Biochemist: The target is a DUF3783 domain-containing protein from Euryarchaeota: MKKQKHIVIYGYNKEDVNKLIIFLENKLDVKLEIISASGKESFKIADILENSESTFFEEKEEKVVMFLDFLDEEIRYLLYNFSEINIPKPLFCVLTEHNIEWNFDKLIMDLKEERKHFEEKRKSESSC

The starting nanobody is: QVQLVESGGGLVQPGGSLRLSCAASGRTESFLSMNWVRQPPGKGLEWVSGIDIVDDFTTYADSVEGRFTIIRDNDKKMVYLQMTSLKTEDTAVYYCAKGHSVYSYGNVDYEGQGTQVTVSS

This is the structural model for those sequences.
């Protein structure tokens, strides 16, 4: 019996969402439930989760994948092998007791700032 | 959700060592990075170290690099901070904090009471 897993997806068109679903369901042997945040940028994440029936997918420059109930090993596998899917790499995150109260656009801004600082750390590590 | 419990603090002399522990317990929910932050007396929070869950990539604040080591034991759901060559300026309450992203720097969430580390003669 496949385990049911939930993710929030943002910024991918429907074709790329389908590629992600196929990869995850086949490689991790799970059944995915997709929650789209497209068009819900000003909503609290808690509200997006409660009204999860949308099939609207809108392509944006920034992509987000939020894991709700994945095991650490499942997330590690996806992140390590993500390039095999051949879709743009998203900002990865997990649902927490704290960020569930954020508006989705605040989540996007936070993740972008974190990525920027992380990339600056990697550059300084590799410099002479 | 995941609960974090810090332990291992204490009183130690300059140059000494301590190993802090953080027990992560809870449901099947996950986090993408674990971090140590500290609050020195009368000061704000200061990020110390982080480790991501993808490839255990570690990062350190300049002030502790070379002296502290963050270690993750995924099987036991434990994160450690091995501290060596301790200095009086390392005196602080240390918190374990979960990161909602792999980047581990910046916005981290701490939930525990922390563990006091005091470095003095």
């Amino acid at each position: 019996m496949k385990k049911q897993k939930h993710i929030v997806i943002y910024g991918y068109n429907k074709e790329d969402v389908n590629k992600l679903i196929i990869f995850l369901e086949n490689k991790l042997d799970v059944k995915l439930e997709i929650i789209s945040a497209s068009g819900k940028e000003s909503f609290k994440i808690a509200d997006i989760l409660e009204n999860s029936e949308s099939t609207f997918f809108e392509e944006k420059e920034e992509k987000v994948v939020m894991f709700l109930d994945f095991l650490d090993e499942e997330i590690r596998y996806l992140l390590y092998n993500f390039s095999e899917i051949n879709i743009p790499k998203p900002l990865f995150c997990v649902l927490t007791e704290h960020n569930i109260e954020w508006n989705f656009d605040k989540l996007i801004m936070d993740l972008k700032e974190e990525r920027k600082h992380f990339e600056e750390k990697r550059k300084s590590e590799s410099s002479c | 959700q995941v609960q974090l419990v810090e332990s291992g603090g204490g009183l130690v002399q300059p140059g000494g060592s301590l190993r802090l522990s953080c027990a992560a317990s809870g449901r099947t929910e996950s986090f993408l990075s674990m971090n140590w932050v500290r609050q020195p007396p009368g000061k704000g929070l200061e990020w110390v170290s982080g480790i991501d869950i993808v490839d255990d990539f570690t990062t350190y604040a300049d002030s502790v690099e070379g002296r502290f080591t963050i270690i993750r034991d995924n099987d036991k759901k434990m994160v450690y901070l091995q501290m060596t060559s301790l200095k009086t300026e390392d005196t602080a309450v240390y918190y374990c904090a979960k990161g909602h992203s792999v980047y581990s720097y910046g916005n981290v969430d701490y939930e525990g009471q922390g563990t006091q580390v005091t470095v003095s003669s």

Structural biologist: All the structures and binding outcomes here are computer predictions, not measurements.

Biochemist: Numbering each chain sequentially, what does Ile53Trp do in the binder?

Structural biologist: Ile53 rests against target Ile75 and makes a backbone hydrogen bond to target Arg76. The replacement is predicted to weaken binding. No reliable placement emerges for the variant, though tryptophan may simply be too bulky here.

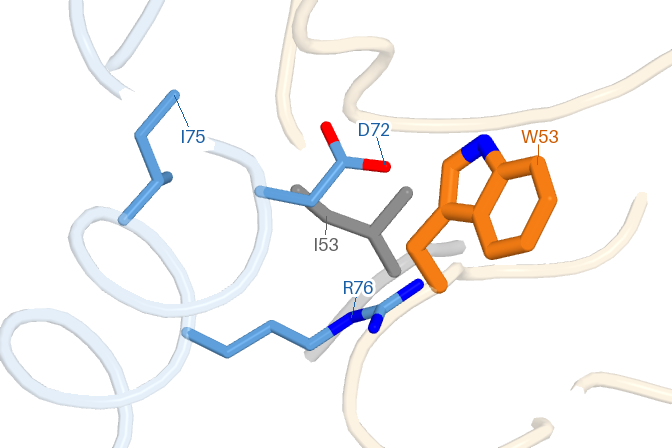
Ile53Trp near target Asp72, Ile75 and Arg76, with the old side chain gray, the new one orange and target residues blue. Here and below, any dashes link polar atoms that lie close in one sampled model; the text follows the consensus of the predictions, so the two can differ.

Biochemist: What about His100Glu with Tyr103Asn?

Structural biologist: His100 pairs backbones with target Val94, hydrogen-bonds to the target's Asn99, Asp110 and Glu114, and touches its Trp102. Tyr103 lies against target Leu91, Glu114, Arg115 and Phe118. The pair is predicted to destabilize the complex greatly, and its geometry is uncertain. Adding a carboxylate near acidic residues or losing the tyrosine ring could be responsible.

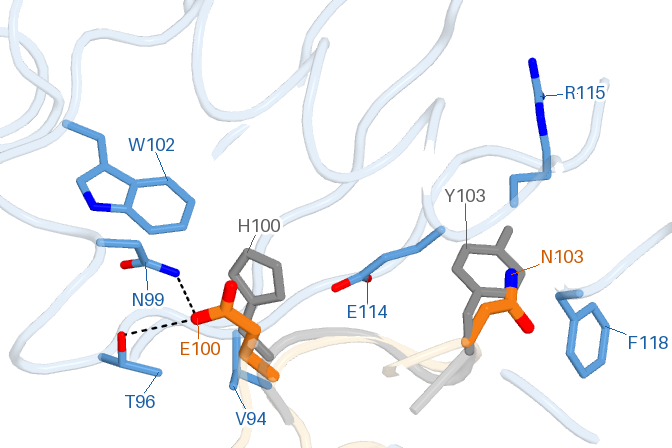
His100Glu and Tyr103Asn with target Val94, Asn99, Trp102, Glu114, Arg115 and Phe118.

Biochemist: And Phe57Gln with Thr59Ile?

Structural biologist: Phe57 contacts target Phe118 and Arg122, while Thr59 has no consistent partner. This variant is predicted to strengthen binding and becomes the template for further replacements. Gln57 hydrogen-bonds to target Arg122, and Ile59 meets target Phe118 and Lys121. The pair seems to add a polar contact while keeping the target's ring covered, but neither replacement can be credited alone.

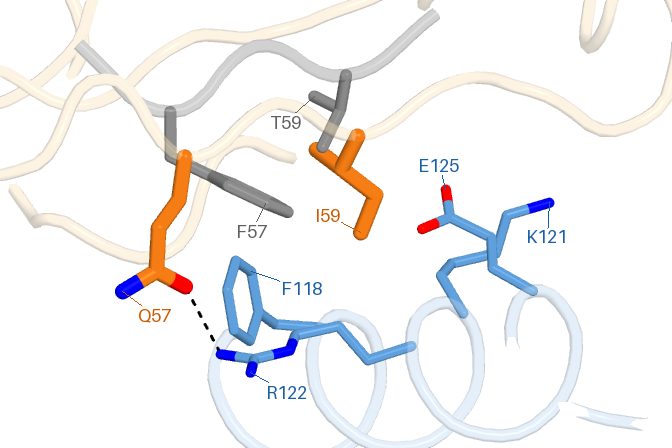
Phe57Gln and Thr59Ile beside target Phe118, Lys121 and Arg122.

Biochemist: How does Tyr105Arg compare with that template?

Structural biologist: Tyr105 leans on target His117. Predicted binding is essentially unchanged, so tyrosine stays. Arginine touches target Glu114 and His117, suggesting that its long side chain can stand in for the ring.

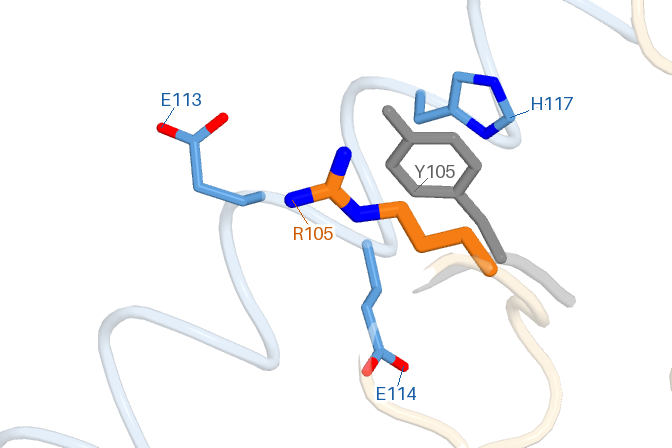
Tyr105Arg with target Glu113, Glu114 and His117.

Biochemist: What happens with Tyr103Ile?

Structural biologist: In the template, Tyr103 spans target Glu114, Arg115 and Phe118. Isoleucine is predicted to destabilize the complex. Of those partners it keeps only Phe118, probably because a short, branched side chain cannot cover as much of the helix.

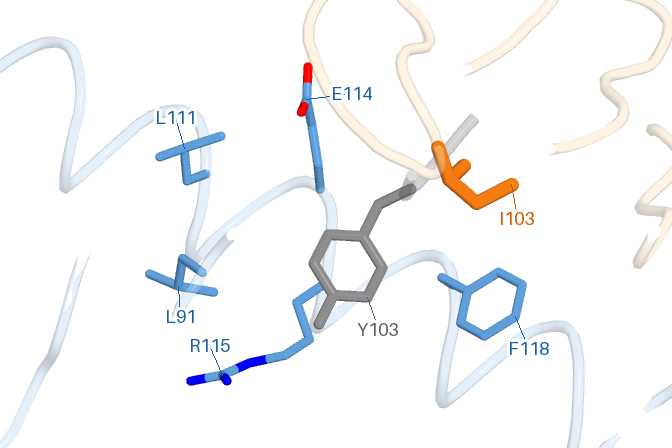
Tyr103Ile among target Leu91, Leu111, Glu114, Arg115 and Phe118.

Biochemist: Suppose Val54Asp and Tyr105Asn come together?

Structural biologist: Val54 touches target Leu79, and Tyr105 touches target His117. Much weaker binding is predicted, with no dependable structure to inspect. A charge beside leucine could be costly, as could a shorter side chain at binder position 105.

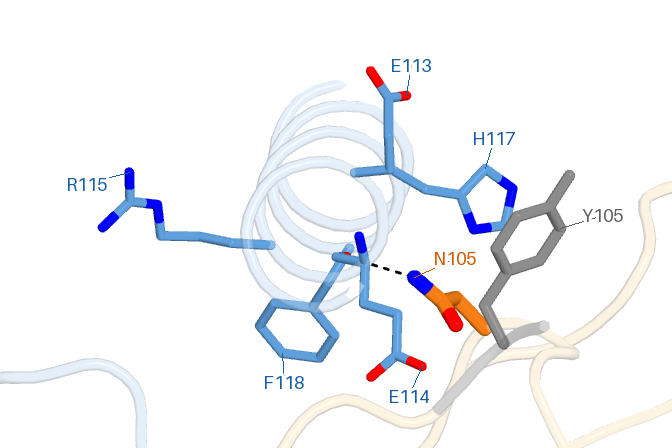
Tyr105Asn near target Glu114, His117 and Phe118.

Biochemist: What does His100Ala do?

Structural biologist: His100 has its hydrogen bonds to target Val94, Asn99, Asp110 and Glu114, plus contact with target Trp102. The predicted stability hardly moves, and the template keeps histidine. Alanine retains only the backbone bond to Val94, and binder Asn107 also loses target Trp102 and Asp110. The histidine side chain therefore looks dispensable, so its loss alone is unlikely to explain the result for His100Glu with Tyr103Asn.

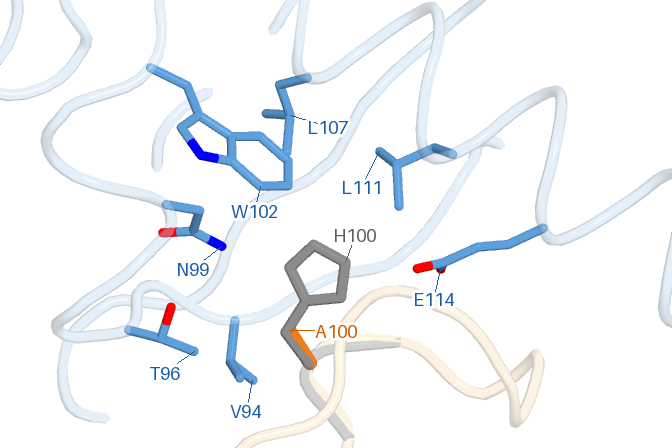
His100Ala with target Val94, Asn99, Trp102 and Glu114.

Biochemist: How about Ser30Asn?

Structural biologist: Ser30 hydrogen-bonds to the backbone of target Phe70 and touches target Val94. Asparagine is predicted to stabilize the complex and joins the template. It keeps both contacts, while target Tyr80 gains a backbone hydrogen bond from binder Val54 and contact with binder Asp55. The benefit may be indirect, since the local contacts do not explain it.

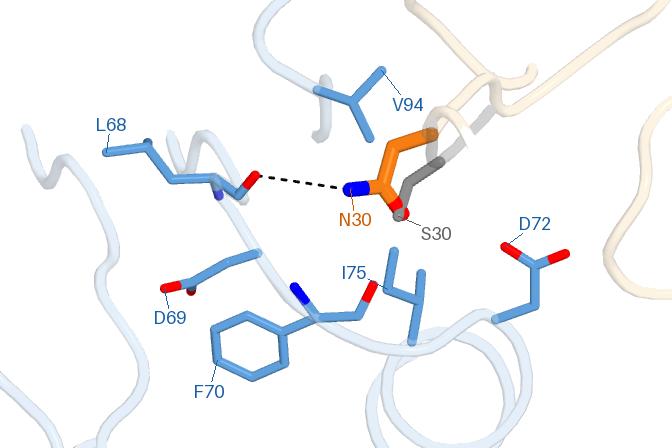
Ser30Asn near target Leu68, Phe70, Asp72 and Val94.

Biochemist: And Phe31Asn combined with Ile59Phe?

Structural biologist: Phe31 only grazes target Val94, and Ile59 sits against target Phe118. Together the replacements are predicted to weaken binding sharply. Asn31 hydrogen-bonds to target Asp72, Phe59 still meets Phe118, and binder Ile53 gains target Ile75 and Arg76. However, binder Trp47 leaves target His117, and binder Val54 and Thr58 lose backbone bonds to target Tyr80 and Arg122, respectively. Either replacement might shift how the nanobody sits.

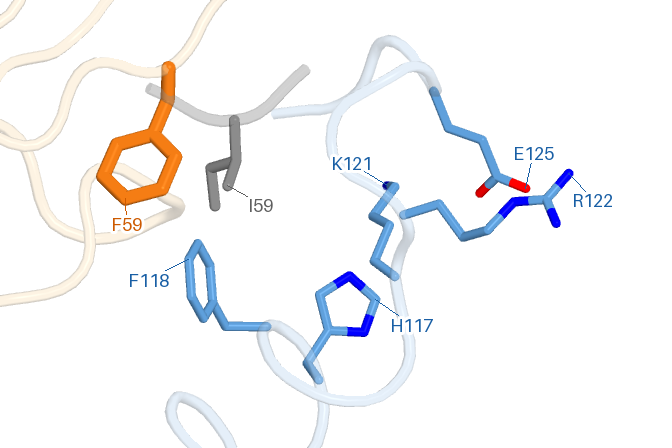
Ile59Phe beside target His117, Phe118, Lys121 and Arg122.

Biochemist: What comes of Val54Ile?

Structural biologist: Val54 contacts target Leu79 and Tyr80, with a backbone bond to the latter. The prediction is about the same, so valine remains. Isoleucine keeps Leu79 and trades Tyr80 for packing and a backbone bond with target Arg76, apparently an even exchange.

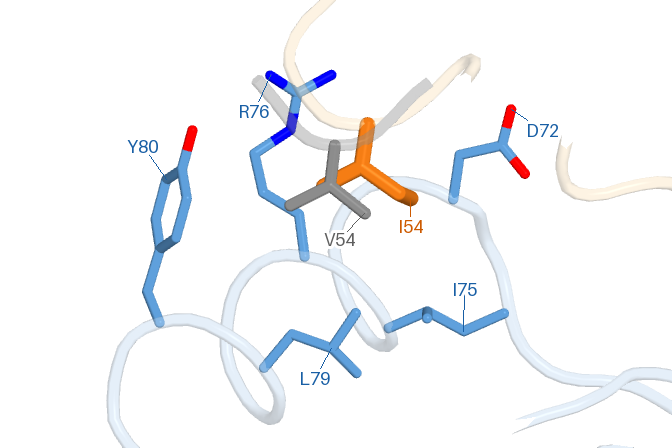
Val54Ile with target Arg76, Leu79 and Tyr80.

Biochemist: What about Gln57Tyr?

Structural biologist: Gln57 hydrogen-bonds to target Arg122. A less stable complex is predicted with tyrosine. It lies against target Phe118 and Arg122 and hydrogen-bonds to target Glu125, but binder Trp47, Asp55 and Thr58 lose their respective contacts with target His117, Tyr80 and Arg122. Accommodating the ring may cost more elsewhere than it gains locally.

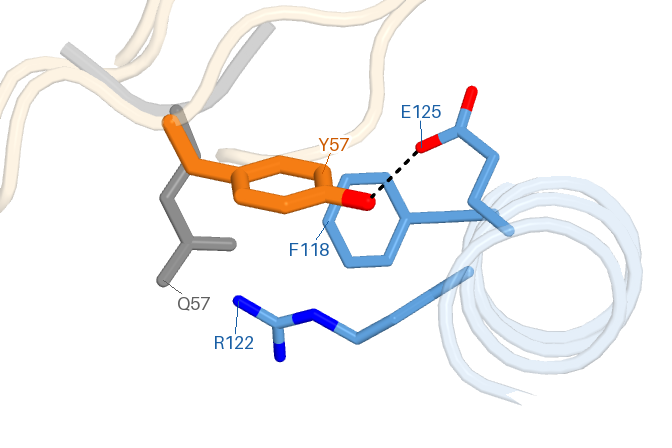
Gln57Tyr near target Phe118, Arg122 and Glu125.

Biochemist: How does Gly106Lys fare?

Structural biologist: Gly106 just brushes target Glu114. Lysine is predicted to strengthen binding and is carried forward. It forms a salt bridge with target Glu113, while binder Tyr105 gains target Glu114 and binder His100 loses target Leu111. A positive charge plausibly suits this acidic stretch of helix.

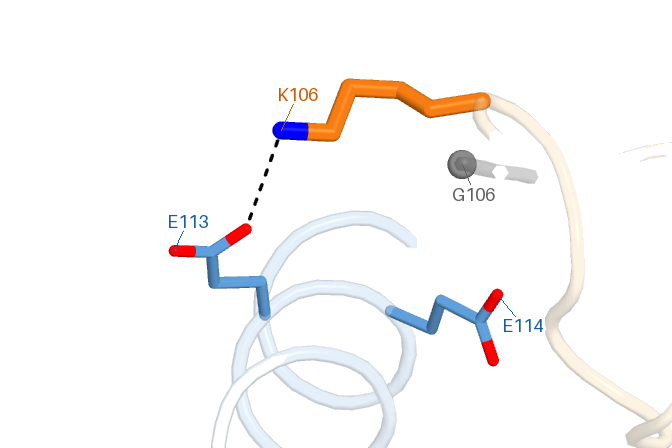
Gly106Lys beside target Glu113 and Glu114.

Biochemist: And Glu29Arg with Ser104Tyr?

Structural biologist: Glu29 makes only glancing contact with target Asp72, as does Ser104 with target Glu114. This pair is predicted to destabilize the complex severely. Yet Arg29 forms a salt bridge with Asp72, and Tyr104 reaches target His117 and Phe118. Binder Tyr105 loses Glu114, but the contacts do not account for so large a decline.

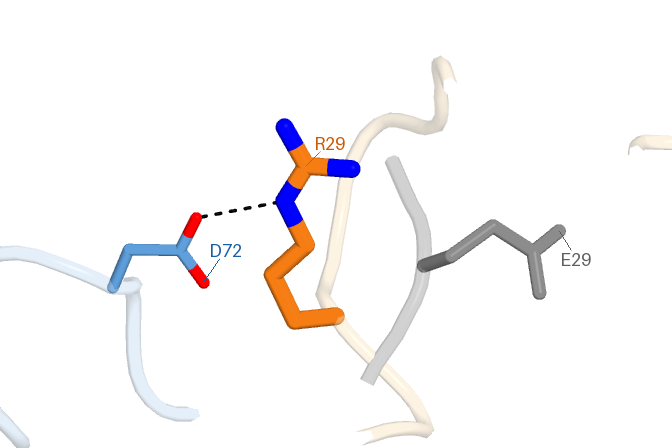
Glu29Arg with target Asp72.

Biochemist: What does Asp109Thr do?

Structural biologist: Asp109 rests on target His98. Binding is predicted to stay roughly level, and the template is unchanged. Threonine makes the same contact, which suggests that the charge matters little.

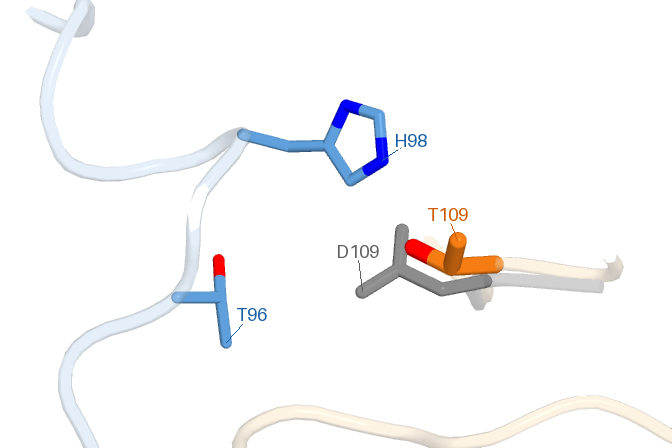
Asp109Thr near target Thr96 and His98.

Biochemist: How about Ile53Gln with Asn107Asp?

Structural biologist: Ile53 now touches target Asp72, while Asn107 contacts target Trp102 and hydrogen-bonds to target Asp110. The variant is predicted to weaken binding greatly. Gln53 makes a backbone bond to target Arg76. Asp107 keeps Trp102 but puts a negative charge beside Asp110 in place of the hydrogen bond. Repulsion is a reasonable explanation, though losing the isoleucine may also contribute.

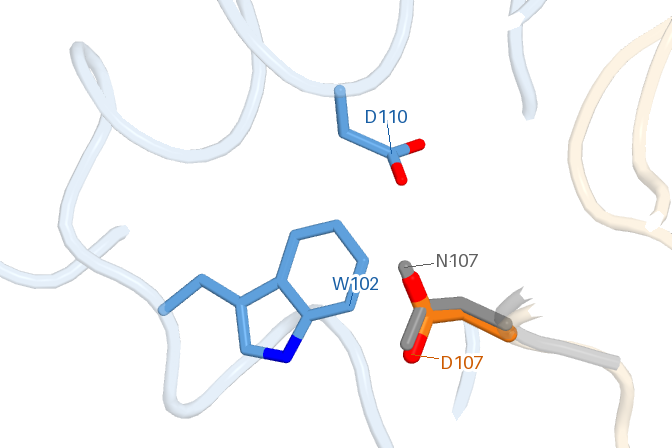
Asn107Asp with target Trp102 and Asp110.

Biochemist: Which design ranks highest overall?

Structural biologist: The template carrying Ser30Asn, Phe57Gln, Thr59Ile and Gly106Lys. It is predicted to bind far more strongly than the starting nanobody, with moderate confidence in the modelled interface.

Its sequence is: QVQLVESGGGLVQPGGSLRLSCAASGRTENFLSMNWVRQPPGKGLEWVSGIDIVDDQTIYADSVEGRFTIIRDNDKKMVYLQMTSLKTEDTAVYYCAKGHSVYSYKNVDYEGQGTQVTVSS

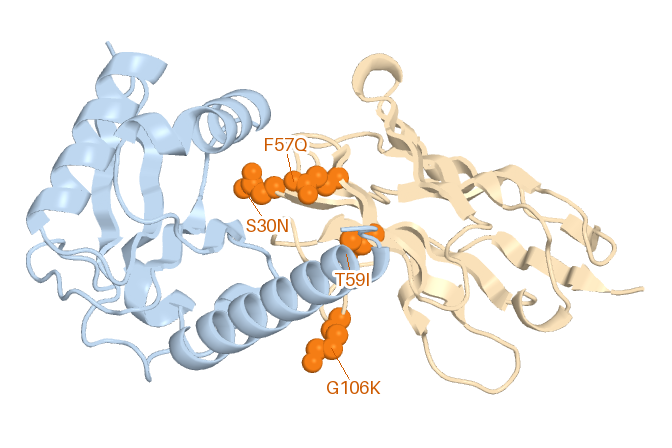
The whole final complex, with the target pale blue, the binder pale orange and side chains that differ from the start as orange spheres.

Biochemist: So what does this target want from a binder?

Structural biologist: The predictions favor covering the target helix around Phe118, with the binder offering tyrosine at 103 and glutamine at 57 paired with isoleucine at 59. They also favor asparagine at binder position 30 and lysine at 106, facing target Glu113. Binder Leu32 covers target Ile75, Phe92, Cys93 and Val94, although no variant tests it. A modest hydrophobic side chain at binder position 54 suits target Leu79, and position 100 pairs backbones with target Val94 as either histidine or alanine. The binder also tolerates arginine at 105 and threonine at 109.

The predictions disfavor tryptophan at binder position 53, tyrosine at 57 and isoleucine at 103. Acidic residues at 54, 100 and 107 look risky, as do Phe31Asn with Ile59Phe and Glu29Arg with Ser104Tyr, but all of that evidence comes from paired replacements.